The target is a thioredoxin domain-containing protein from Pyrodictiaceae, and the binder is a minibinder of 70 residues.

Target sequence: MPFKPSTIQEFENMLKKKRVVLALYYREGERHSTYIRELAESLKLNIEPSIPILLVDVSRLEEVRDKYGVTSVPRLQLFLDGNVVWEQLGVLGTISADKEAIRFGIRESLRKQGYTLKDLGIRVYF

Starting binder sequence: KRKVTNITATRDADGRLLGRLITEDGIAVVIPSGDSADVDELYEIAKQDVDEESAAQFLRALRRFLEENQ

Every structure and every verdict on binding below is computed, resting on how a modelled interface is judged and not on any measurement.

## Variant 1: Val30 to Ile

The starting design is the first current lead. Its Val30 lies in the middle of the binder's third strand, where it packs on target Trp86 and Gln88 and shares backbone hydrogen bonds with target Glu87 and Leu89. The change to Ile adds one carbon to a side chain that stays nonpolar.

The predicted effect is strongly negative, and the starting design remains the lead. Ile30 leaves Trp86 and packs on target Gln88, Gly90, Val91 and Leu92, keeping only the backbone bond with Leu89. Nearby, binder Ala28 loses its backbone bond with target Val85, and Arg16 and Arg20 lose their packing on Leu92 and Phe104. The likely cost is this loss of strand pairing and of the contact with Trp86.

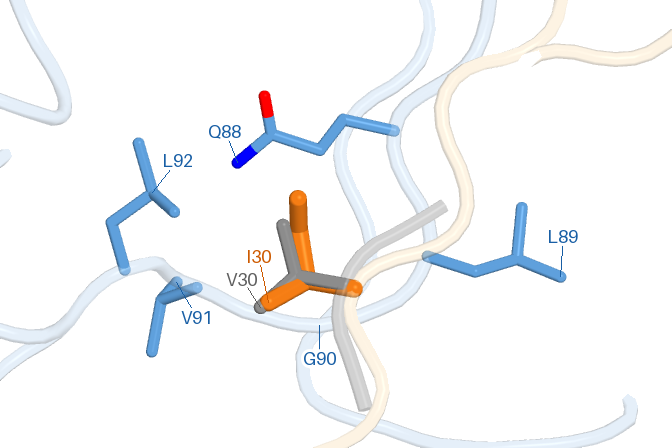
Val30 to Ile, with the old side chain in gray, the new one in orange and target residues Gln88, Leu89, Gly90, Val91 and Leu92 in blue. Each close-up shows one of several predicted models, with close polar atoms joined by dashes; a bond that most other predictions lack is treated as absent in the text.

## Variant 2: Ala13 to Phe and Gly34 to Leu

Two loop positions change together in the starting design. Ala13 has no lasting contact with the target, while Gly34, just after the third strand, only grazes target Val91 and Leu92. Both receive much larger nonpolar side chains.

This variant ranks far lower than the current lead, which stays in place. Phe13 now packs on target Glu100, and Leu34 makes only slight contact with target Arg31, His32, Val91, Leu92 and Gly93. The salt bridge between binder Asp35 and target Arg31 disappears. Phe13 gives the charged Glu100 no polar partner, which may contribute, but the two changes cannot be separated.

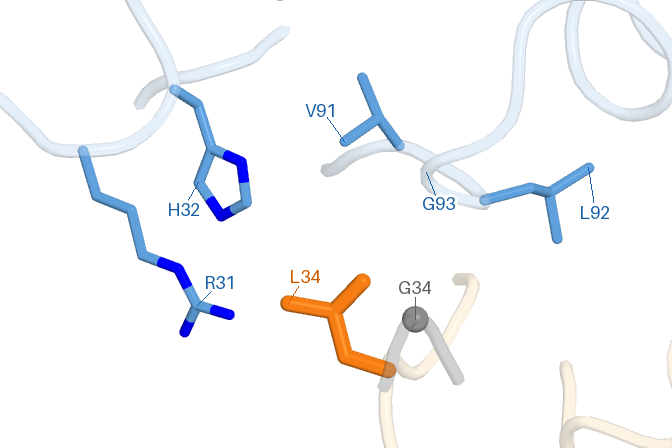
Gly34 to Leu, shown with target residues Arg31, His32, Val91, Leu92 and Gly93.

## Variant 3: Ala13 to Ser and Val30 to Tyr

The same loop position and the central strand position change again, still from the starting design. Ala13, without a steady partner, becomes a small polar Ser. Val30, which packs on target Trp86 and Gln88, becomes a large aromatic Tyr that also carries a hydroxyl.

Predicted binding is improved, and this variant becomes the current lead. Ser13 hydrogen-bonds to target Glu100 through both its backbone and its side chain. Tyr30 keeps the contacts and backbone bonds of Val30, extends its packing to target Ala101 and Gly105, and adds a hydrogen bond to Glu108. Arg20 loses its packing on Phe104. The new polar contacts with two acidic residues plausibly contribute, though the pair does not show which change matters more.

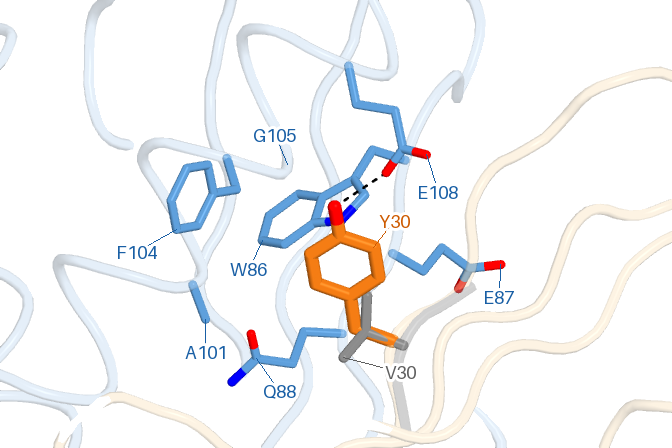
Val30 to Tyr, shown with target residues Trp86, Glu87, Gln88, Ala101, Phe104, Gly105 and Glu108.

## Variant 4: Gly34 to Lys and Ile45 to Tyr

The lead now carries Ser13 and Tyr30. Gly34 still sits lightly against target Val91 and Leu92, and Ile45, on the binder's first helix, packs on target Leu89. The loop glycine becomes a long charged Lys, and the helix residue becomes Tyr.

Predicted binding is essentially unchanged, so the lead is kept. Lys34 packs on Val91 and Leu92, while Tyr45 holds Leu89 and reaches target Ser72 and Gly90. Binder Ile27 also gains packing on Trp86 and Glu87. Against this, Tyr30 loses its packing on Gln88 and Ala101, and Pro32 its packing on Gly90. Gains and losses may simply cancel.

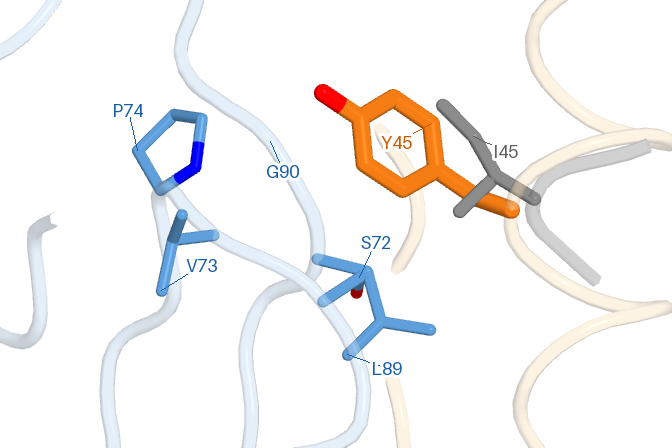
Ile45 to Tyr, shown with target residues Ser72, Val73, Pro74, Leu89 and Gly90.

## Variant 5: Pro32 to Ala

Pro32 sits near the end of the third strand, packing on target Gln88, Gly90, Val91 and Leu92. The change to Ala makes the side chain smaller and removes the proline ring from the backbone.

The change is predicted to boost binding, and Ala32 is carried forward. It still packs on Gln88, Val91 and Leu92, and it gains backbone hydrogen bonding with target Leu89. Elsewhere, Arg20 forms a salt bridge with target Glu108 and Gln48 a hydrogen bond to Ser72. Proline restricts backbone hydrogen bonding, so the restored strand pairing is a likely reason for the gain.

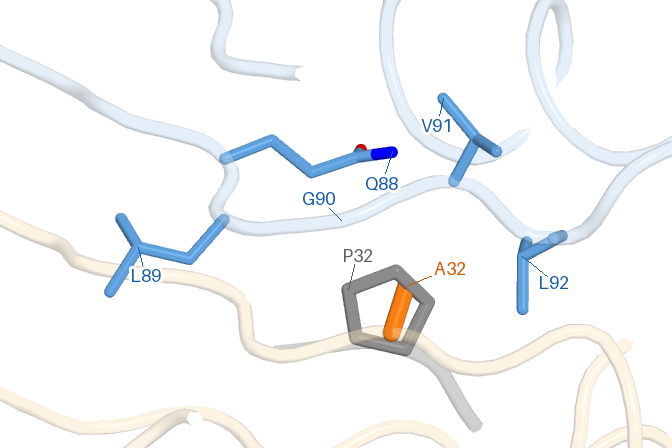
Pro32 to Ala, shown with target residues Gln88, Leu89, Gly90, Val91 and Leu92.

## Variant 6: Tyr30 to Lys and Gln48 to Ile

In the lead, Tyr30 packs on target Trp86, Gln88, Ala101 and Gly105 and hydrogen-bonds to Glu108. Gln48, on the first helix, hydrogen-bonds to target Ser72. Here the aromatic residue becomes a charged Lys and the polar one a nonpolar Ile.

The variant ranks lower, and the lead stands. Lys30 keeps the backbone bonds with Glu87 and Leu89 but packs only on Gln88. Ile48 packs on target Thr71 and Ser72 in place of the hydrogen bond, and Arg16 loses its hydrogen bond to the backbone of Leu92. A charged side chain is probably a poor substitute for the nonpolar contact with Trp86, though Ile48 may share the cost.

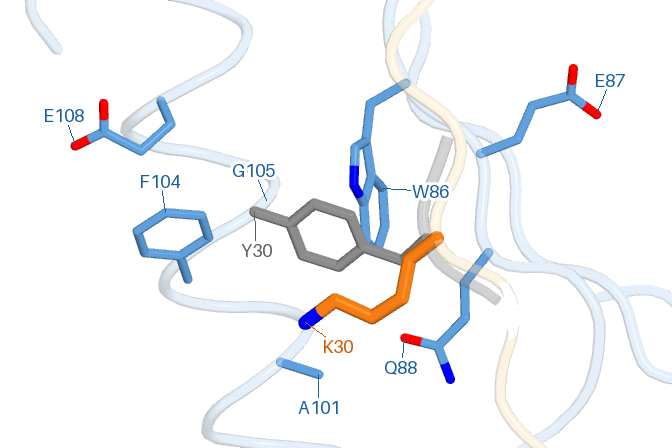
Tyr30 to Lys, shown with target residues Trp86, Glu87, Gln88, Ala101, Phe104, Gly105 and Glu108.

## Variant 7: Ser33 to Arg

Ser33 lies in the loop that follows the third strand and lightly touches target Val91 and Leu92. It is replaced by a long, positively charged Arg.

Predicted binding is reduced, and Ser33 stays. The new side chain comes close to target Arg31, which carries the same charge, and no longer touches Val91 or Leu92. Repulsion between the two arginines is the probable reason.

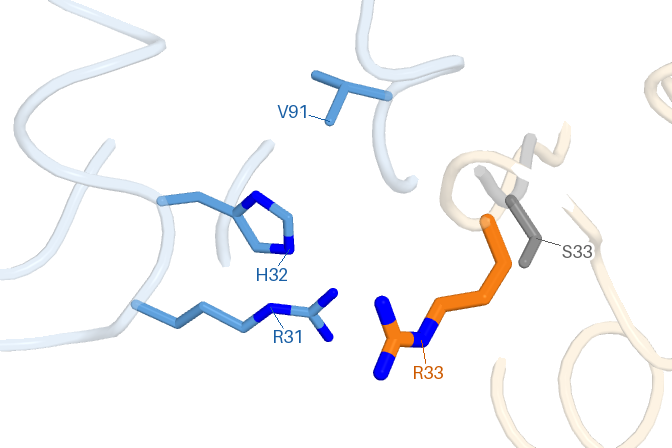
Ser33 to Arg, shown with target residues Arg31, His32 and Val91.

## Variant 8: Ser33 to Val and Gln48 to Asn

Ser33, with its light contact to target Val91 and Leu92, now becomes a nonpolar Val. Gln48, hydrogen-bonded to target Ser72, becomes Asn, which has the same amide group on a shorter side chain.

The predicted effect is negative, and the lead is unchanged. Val33 only brushes Val91, and Asn48 loses its bond to Ser72, coming no nearer than a slight contact with Thr71. Arg20 also ends up close to target Lys112, a like charge. Asn48 may be too short to reach Ser72, but the share of each change is unknown.

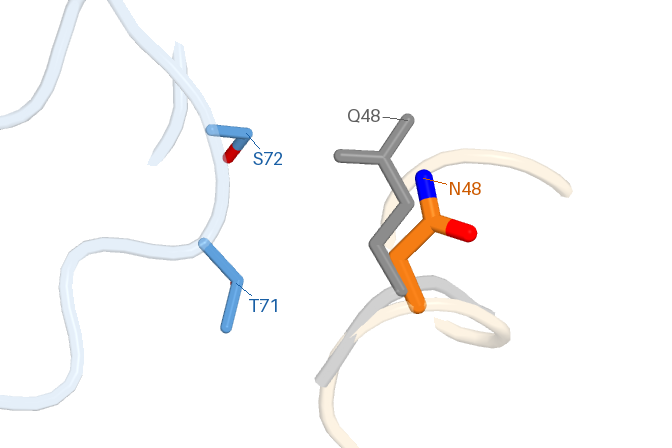
Gln48 to Asn, shown with target residues Thr71 and Ser72.

## Variant 9: Ile22 to Thr and Ala32 to Lys

Ile22, on the second strand, packs on target Lys112. Ala32 packs on target Gln88, Val91 and Leu92 and pairs with Leu89 through the backbone. The first becomes a smaller, more polar Thr, the second a long charged Lys.

This variant ranks far lower, so neither change is kept. Thr22 has no steady contact. Lys32 retains its backbone bond and packs on Gln88, Leu92 and Ala101, but Tyr30 loses its packing on Gln88 and Ala101, and Arg20 its salt bridge with Glu108. Lys32 may be crowding Tyr30 away from Ala101, while the lost contact of Ile22 could also count.

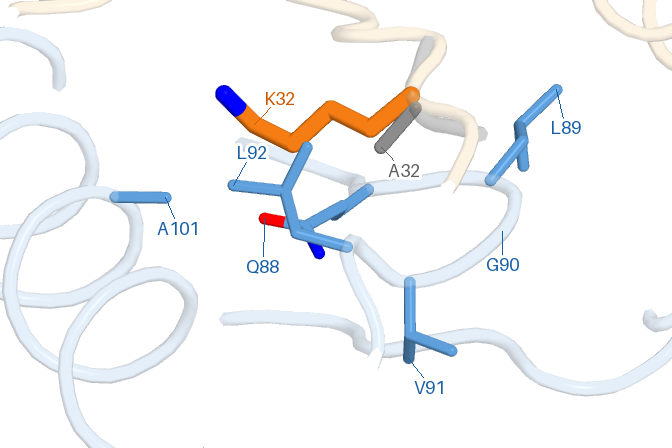
Ala32 to Lys, shown with target residues Gln88, Leu89, Gly90, Val91, Leu92 and Ala101.

## Variant 10: Asp12 to Gly and Ala32 to Ser

Asp12, at the end of the first strand, sits near target Glu100, another negative charge. It becomes Gly, which has no side chain. Ala32, in its nonpolar contact with Val91 and Leu92, becomes the slightly larger, polar Ser.

The pair is predicted to diminish binding strongly, and the lead remains. Gly12 touches nothing steadily. Ser32 keeps the backbone bond with Leu89 and hydrogen-bonds to the backbone of Val91, but packs only on Leu92. Tyr30 loses Ala101, and Gln48 its bond to Ser72. The polar hydroxyl may suit this nonpolar contact poorly, although the effect of Gly12 is not isolated.

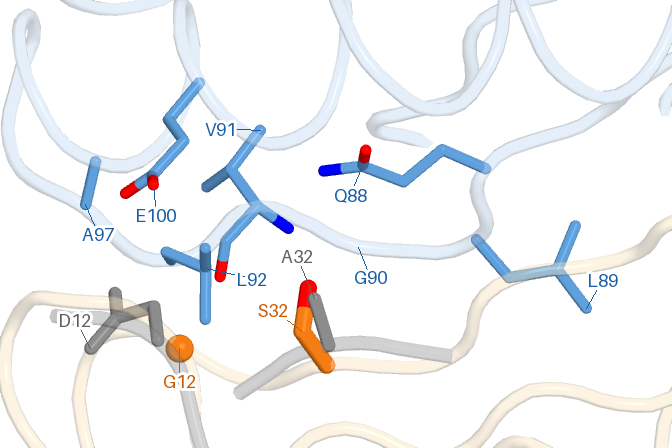
Ala32 to Ser and Asp12 to Gly, shown with target residues Gln88, Leu89, Gly90, Val91, Leu92, Ala97 and Glu100.

## Variant 11: Ala32 to Ile

Ala32 changes alone, from a small nonpolar side chain to a bulky one. In the lead it packs on target Gln88, Val91 and Leu92 and forms the backbone bond with Leu89.

Predicted binding is greatly reduced, and Ala32 is retained. Ile32 keeps every one of those contacts and adds Gly90, so the loss lies elsewhere: Tyr30 gives up Ala101 and its hydrogen bond to Glu108, and Arg20 its salt bridge with Glu108, as both turn to Phe104. The extra bulk probably disturbs these neighbours.

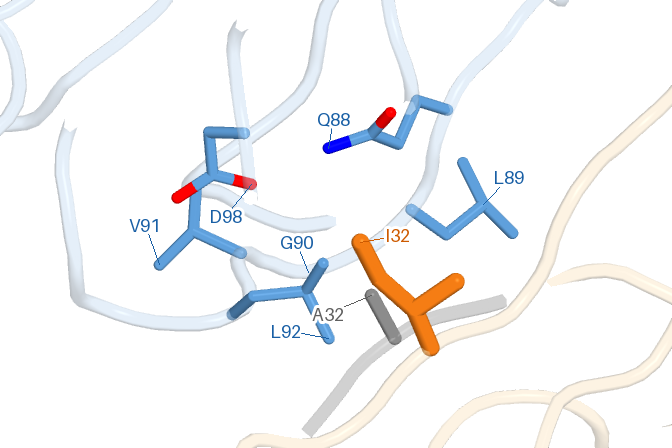
Ala32 to Ile, shown with target residues Gln88, Leu89, Gly90, Val91, Leu92 and Asp98.

## Variant 12: Arg20 to Gln and Tyr30 to Phe

Both binder residues that reach target Glu108 change here. Arg20, on the second strand, forms a salt bridge with it, and Tyr30 a hydrogen bond. Gln20 loses the charge, and Phe30 loses only the hydroxyl.

Predicted binding stays about level, and the lead is kept. Gln20 barely meets target Phe104. Phe30 preserves the packing and backbone bonds of Tyr30 and adds Phe104, but not the bond to Glu108. The added aromatic contact may offset the lost polar ones.

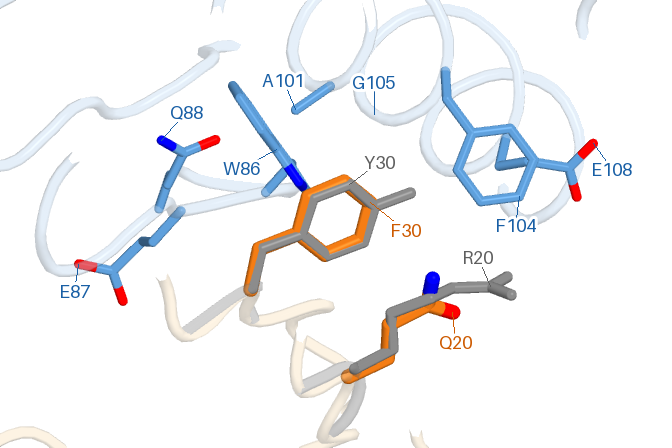
Tyr30 to Phe and Arg20 to Gln, shown with target residues Trp86, Glu87, Gln88, Ala101, Phe104, Gly105 and Glu108.

## Variant 13: Ala28 to Arg and Val29 to Thr

Two neighbours on the third strand change. Ala28 pairs through its backbone with target Val85 and Glu87, and Val29 packs on target Leu89. They become a long charged Arg and a more polar Thr.

The variant ranks far below the lead, which is untouched. The model does not place this binder with confidence, so no new contacts can be read. Thr29 would be a more polar partner for Leu89, but the contacts cannot confirm that reason or divide the loss between the changes.

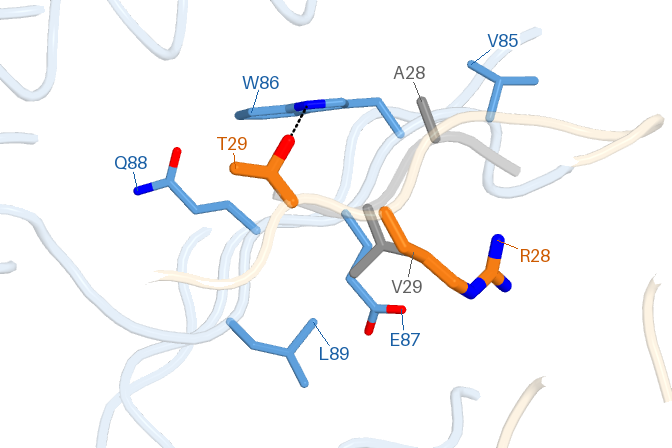
Val29 to Thr and Ala28 to Arg, shown with target residues Val85, Trp86, Glu87, Gln88 and Leu89.

## Variant 14: Ile22 to Leu and Ser33 to Met

Ile22 packs on target Lys112 from the second strand, and Ser33 lightly touches target Val91 and Leu92. Ile22 becomes Leu, its isomer, while Ser33 becomes the longer, nonpolar Met.

A large negative effect is predicted, and both original residues stay. Leu22 still packs on Lys112, and Met33 still only grazes Val91 and Leu92. The contacts therefore do not explain the size of the drop.

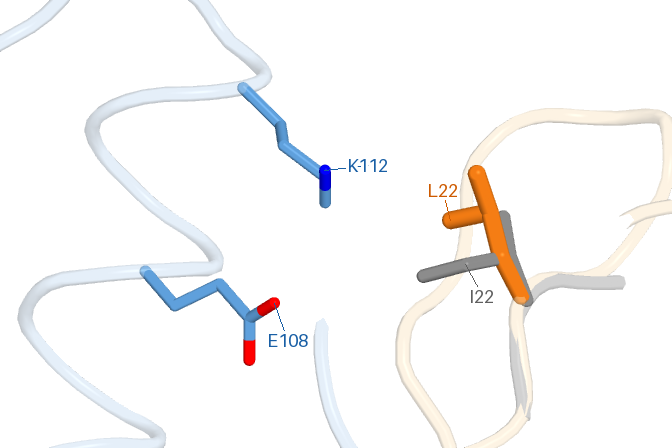
Ile22 to Leu, shown with target residues Glu108 and Lys112.

## Variant 15: Tyr30 to Val and Tyr43 to Glu

Tyr30, with its broad packing and its bond to target Glu108, returns to the Val of the starting design. Tyr43, on the first helix, has no steady target contact and becomes a negatively charged Glu.

Predicted binding is unchanged to within a small margin, and the lead holds. Val30 keeps Trp86, Gln88 and both backbone bonds but loses Ala101, Gly105 and Glu108. Glu43 still touches nothing steadily. Arg20 and Gln48 lose their polar contacts, while Leu18, Arg20 and Ile27 gain packing on Leu92, Phe104 and Val84. These gains may compensate, so the advantage of Tyr30 over Val looks uncertain.

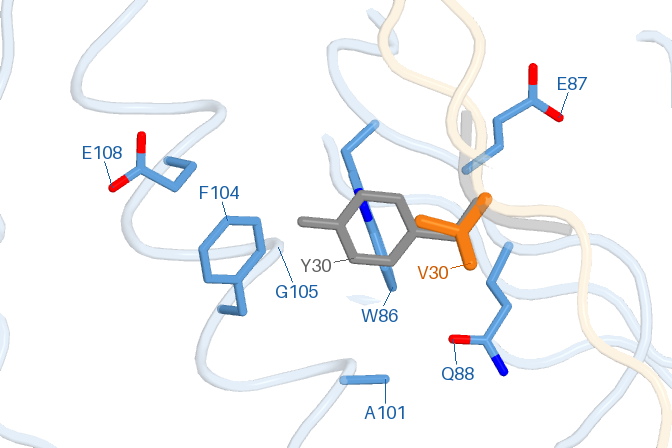
Tyr30 to Val, shown with target residues Trp86, Glu87, Gln88, Ala101, Phe104, Gly105 and Glu108.

## Variant 16: Ala32 to Ser

The change to Ser at position 32 is now made alone. Ala32 still packs on target Gln88, Val91 and Leu92 and pairs with Leu89.

The variant ranks far lower, and Ala32 remains. Ser32 hydrogen-bonds to the backbone of Gly90 and Val91 and keeps the bond with Leu89, yet its packing shrinks to Leu92. Tyr30 again loses Ala101, and Gln48 its bond to Ser72. Added hydrogen bonds apparently do not repay the lost nonpolar contact, and Ser32 is enough by itself for a large predicted loss.

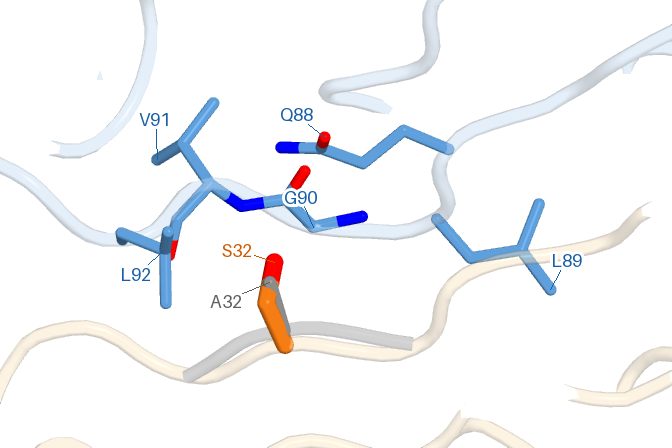
Ala32 to Ser, shown with target residues Gln88, Leu89, Gly90, Val91 and Leu92.

## Variant 17: Asp12 to Asn and Asp14 to Glu

Asp12 lies near the like charge of target Glu100, and Asp14, in the adjoining loop, barely meets target Ser96. Asn12 is similar in size but neutral, while Glu14 keeps its charge on a longer side chain.

Predicted binding is improved, and both changes enter the lead. Asn12 hydrogen-bonds to Glu100, and Glu14 to Ser96. Replacing a repulsive pair with a hydrogen bond is a plausible reason, as is the longer reach of Glu14; the two are not tested apart.

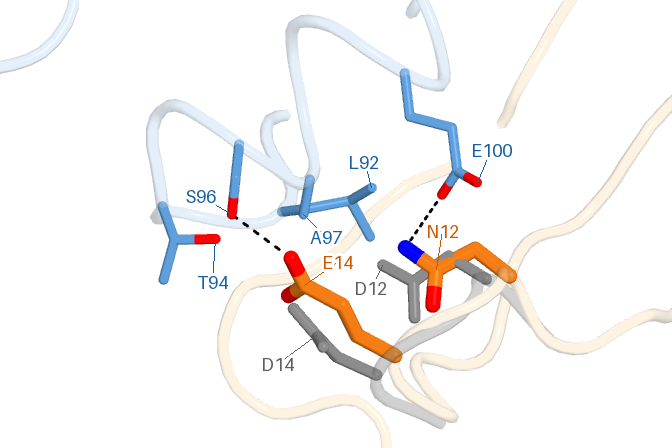
Asp12 to Asn and Asp14 to Glu, shown with target residues Leu92, Thr94, Ser96, Ala97 and Glu100.

## Variant 18: Ala28 to Arg

Ala28, whose backbone pairs with target Val85 and Glu87, becomes Arg once more, this time alone and in the new lead.

The variant ranks about level with the lead and does not replace it. Arg28 keeps both backbone bonds and adds packing and a salt bridge with Glu108, but it also sits close to target Lys112. Attraction to one residue and repulsion from the other may roughly balance.

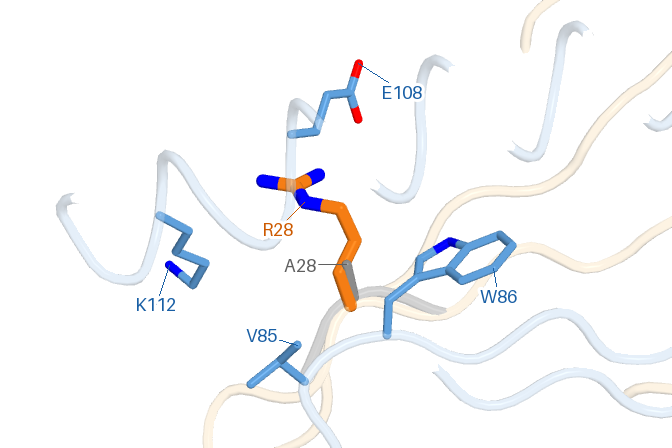
Ala28 to Arg, shown with target residues Val85, Trp86, Glu108 and Lys112.

## The resulting design

The best-ranked design is the one reached with Asn12 and Glu14. It differs from the start by five changes, Asp12 to Asn, Ala13 to Ser, Asp14 to Glu, Val30 to Tyr and Pro32 to Ala, and is predicted to bind far better than the starting design.

Final binder sequence: KRKVTNITATRNSEGRLLGRLITEDGIAVYIASGDSADVDELYEIAKQDVDEESAAQFLRALRRFLEENQ

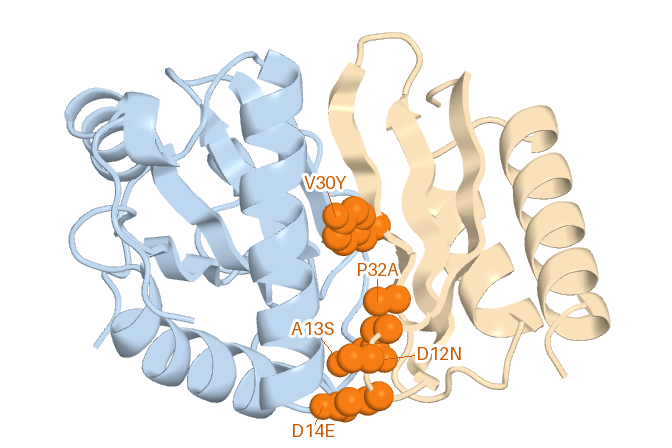
The whole final complex, with the target in pale blue, the binder in pale orange and the side chains that differ from the start as orange spheres.

## What this target wants from a binder

The predictions favor a binder whose third strand pairs with the target strand around Glu87 and Leu89. Position 30 is central: Val, Tyr and Phe all keep that pairing and a nonpolar contact with Trp86, and all appear in well-ranked designs. Ile, which loses Trp86, and Lys, tested alongside another change, rank lower.

Position 32 wants a small, nonpolar side chain. Ala ranks above Pro, while Ser and Ile each bring a large predicted loss on their own, and Lys does so in a pair. Position 28 tolerates Arg, with no predicted gain. Val29 and Ile45 both pack on Leu89; Tyr is tolerated at 45 in a pair, while Thr at 29 appears only in a poorly ranked pair.

Around Glu100 and Ser96, the predictions favor short polar residues at 12 and 13 and Glu at 14, although each arrived with a partner change. A large aromatic at 13 is best avoided, with the same doubt. Ser33 is worth keeping: Arg alone ranks lower near Arg31, as do the pairs containing Val or Met. Gln48 and Ile22 also look worth keeping, but their replacements were never tested alone. Contacts with Glu108 seem optional, since designs without them can rank level. Above all, a new contact is no guarantee of a better prediction if it disturbs the strand or its neighbours.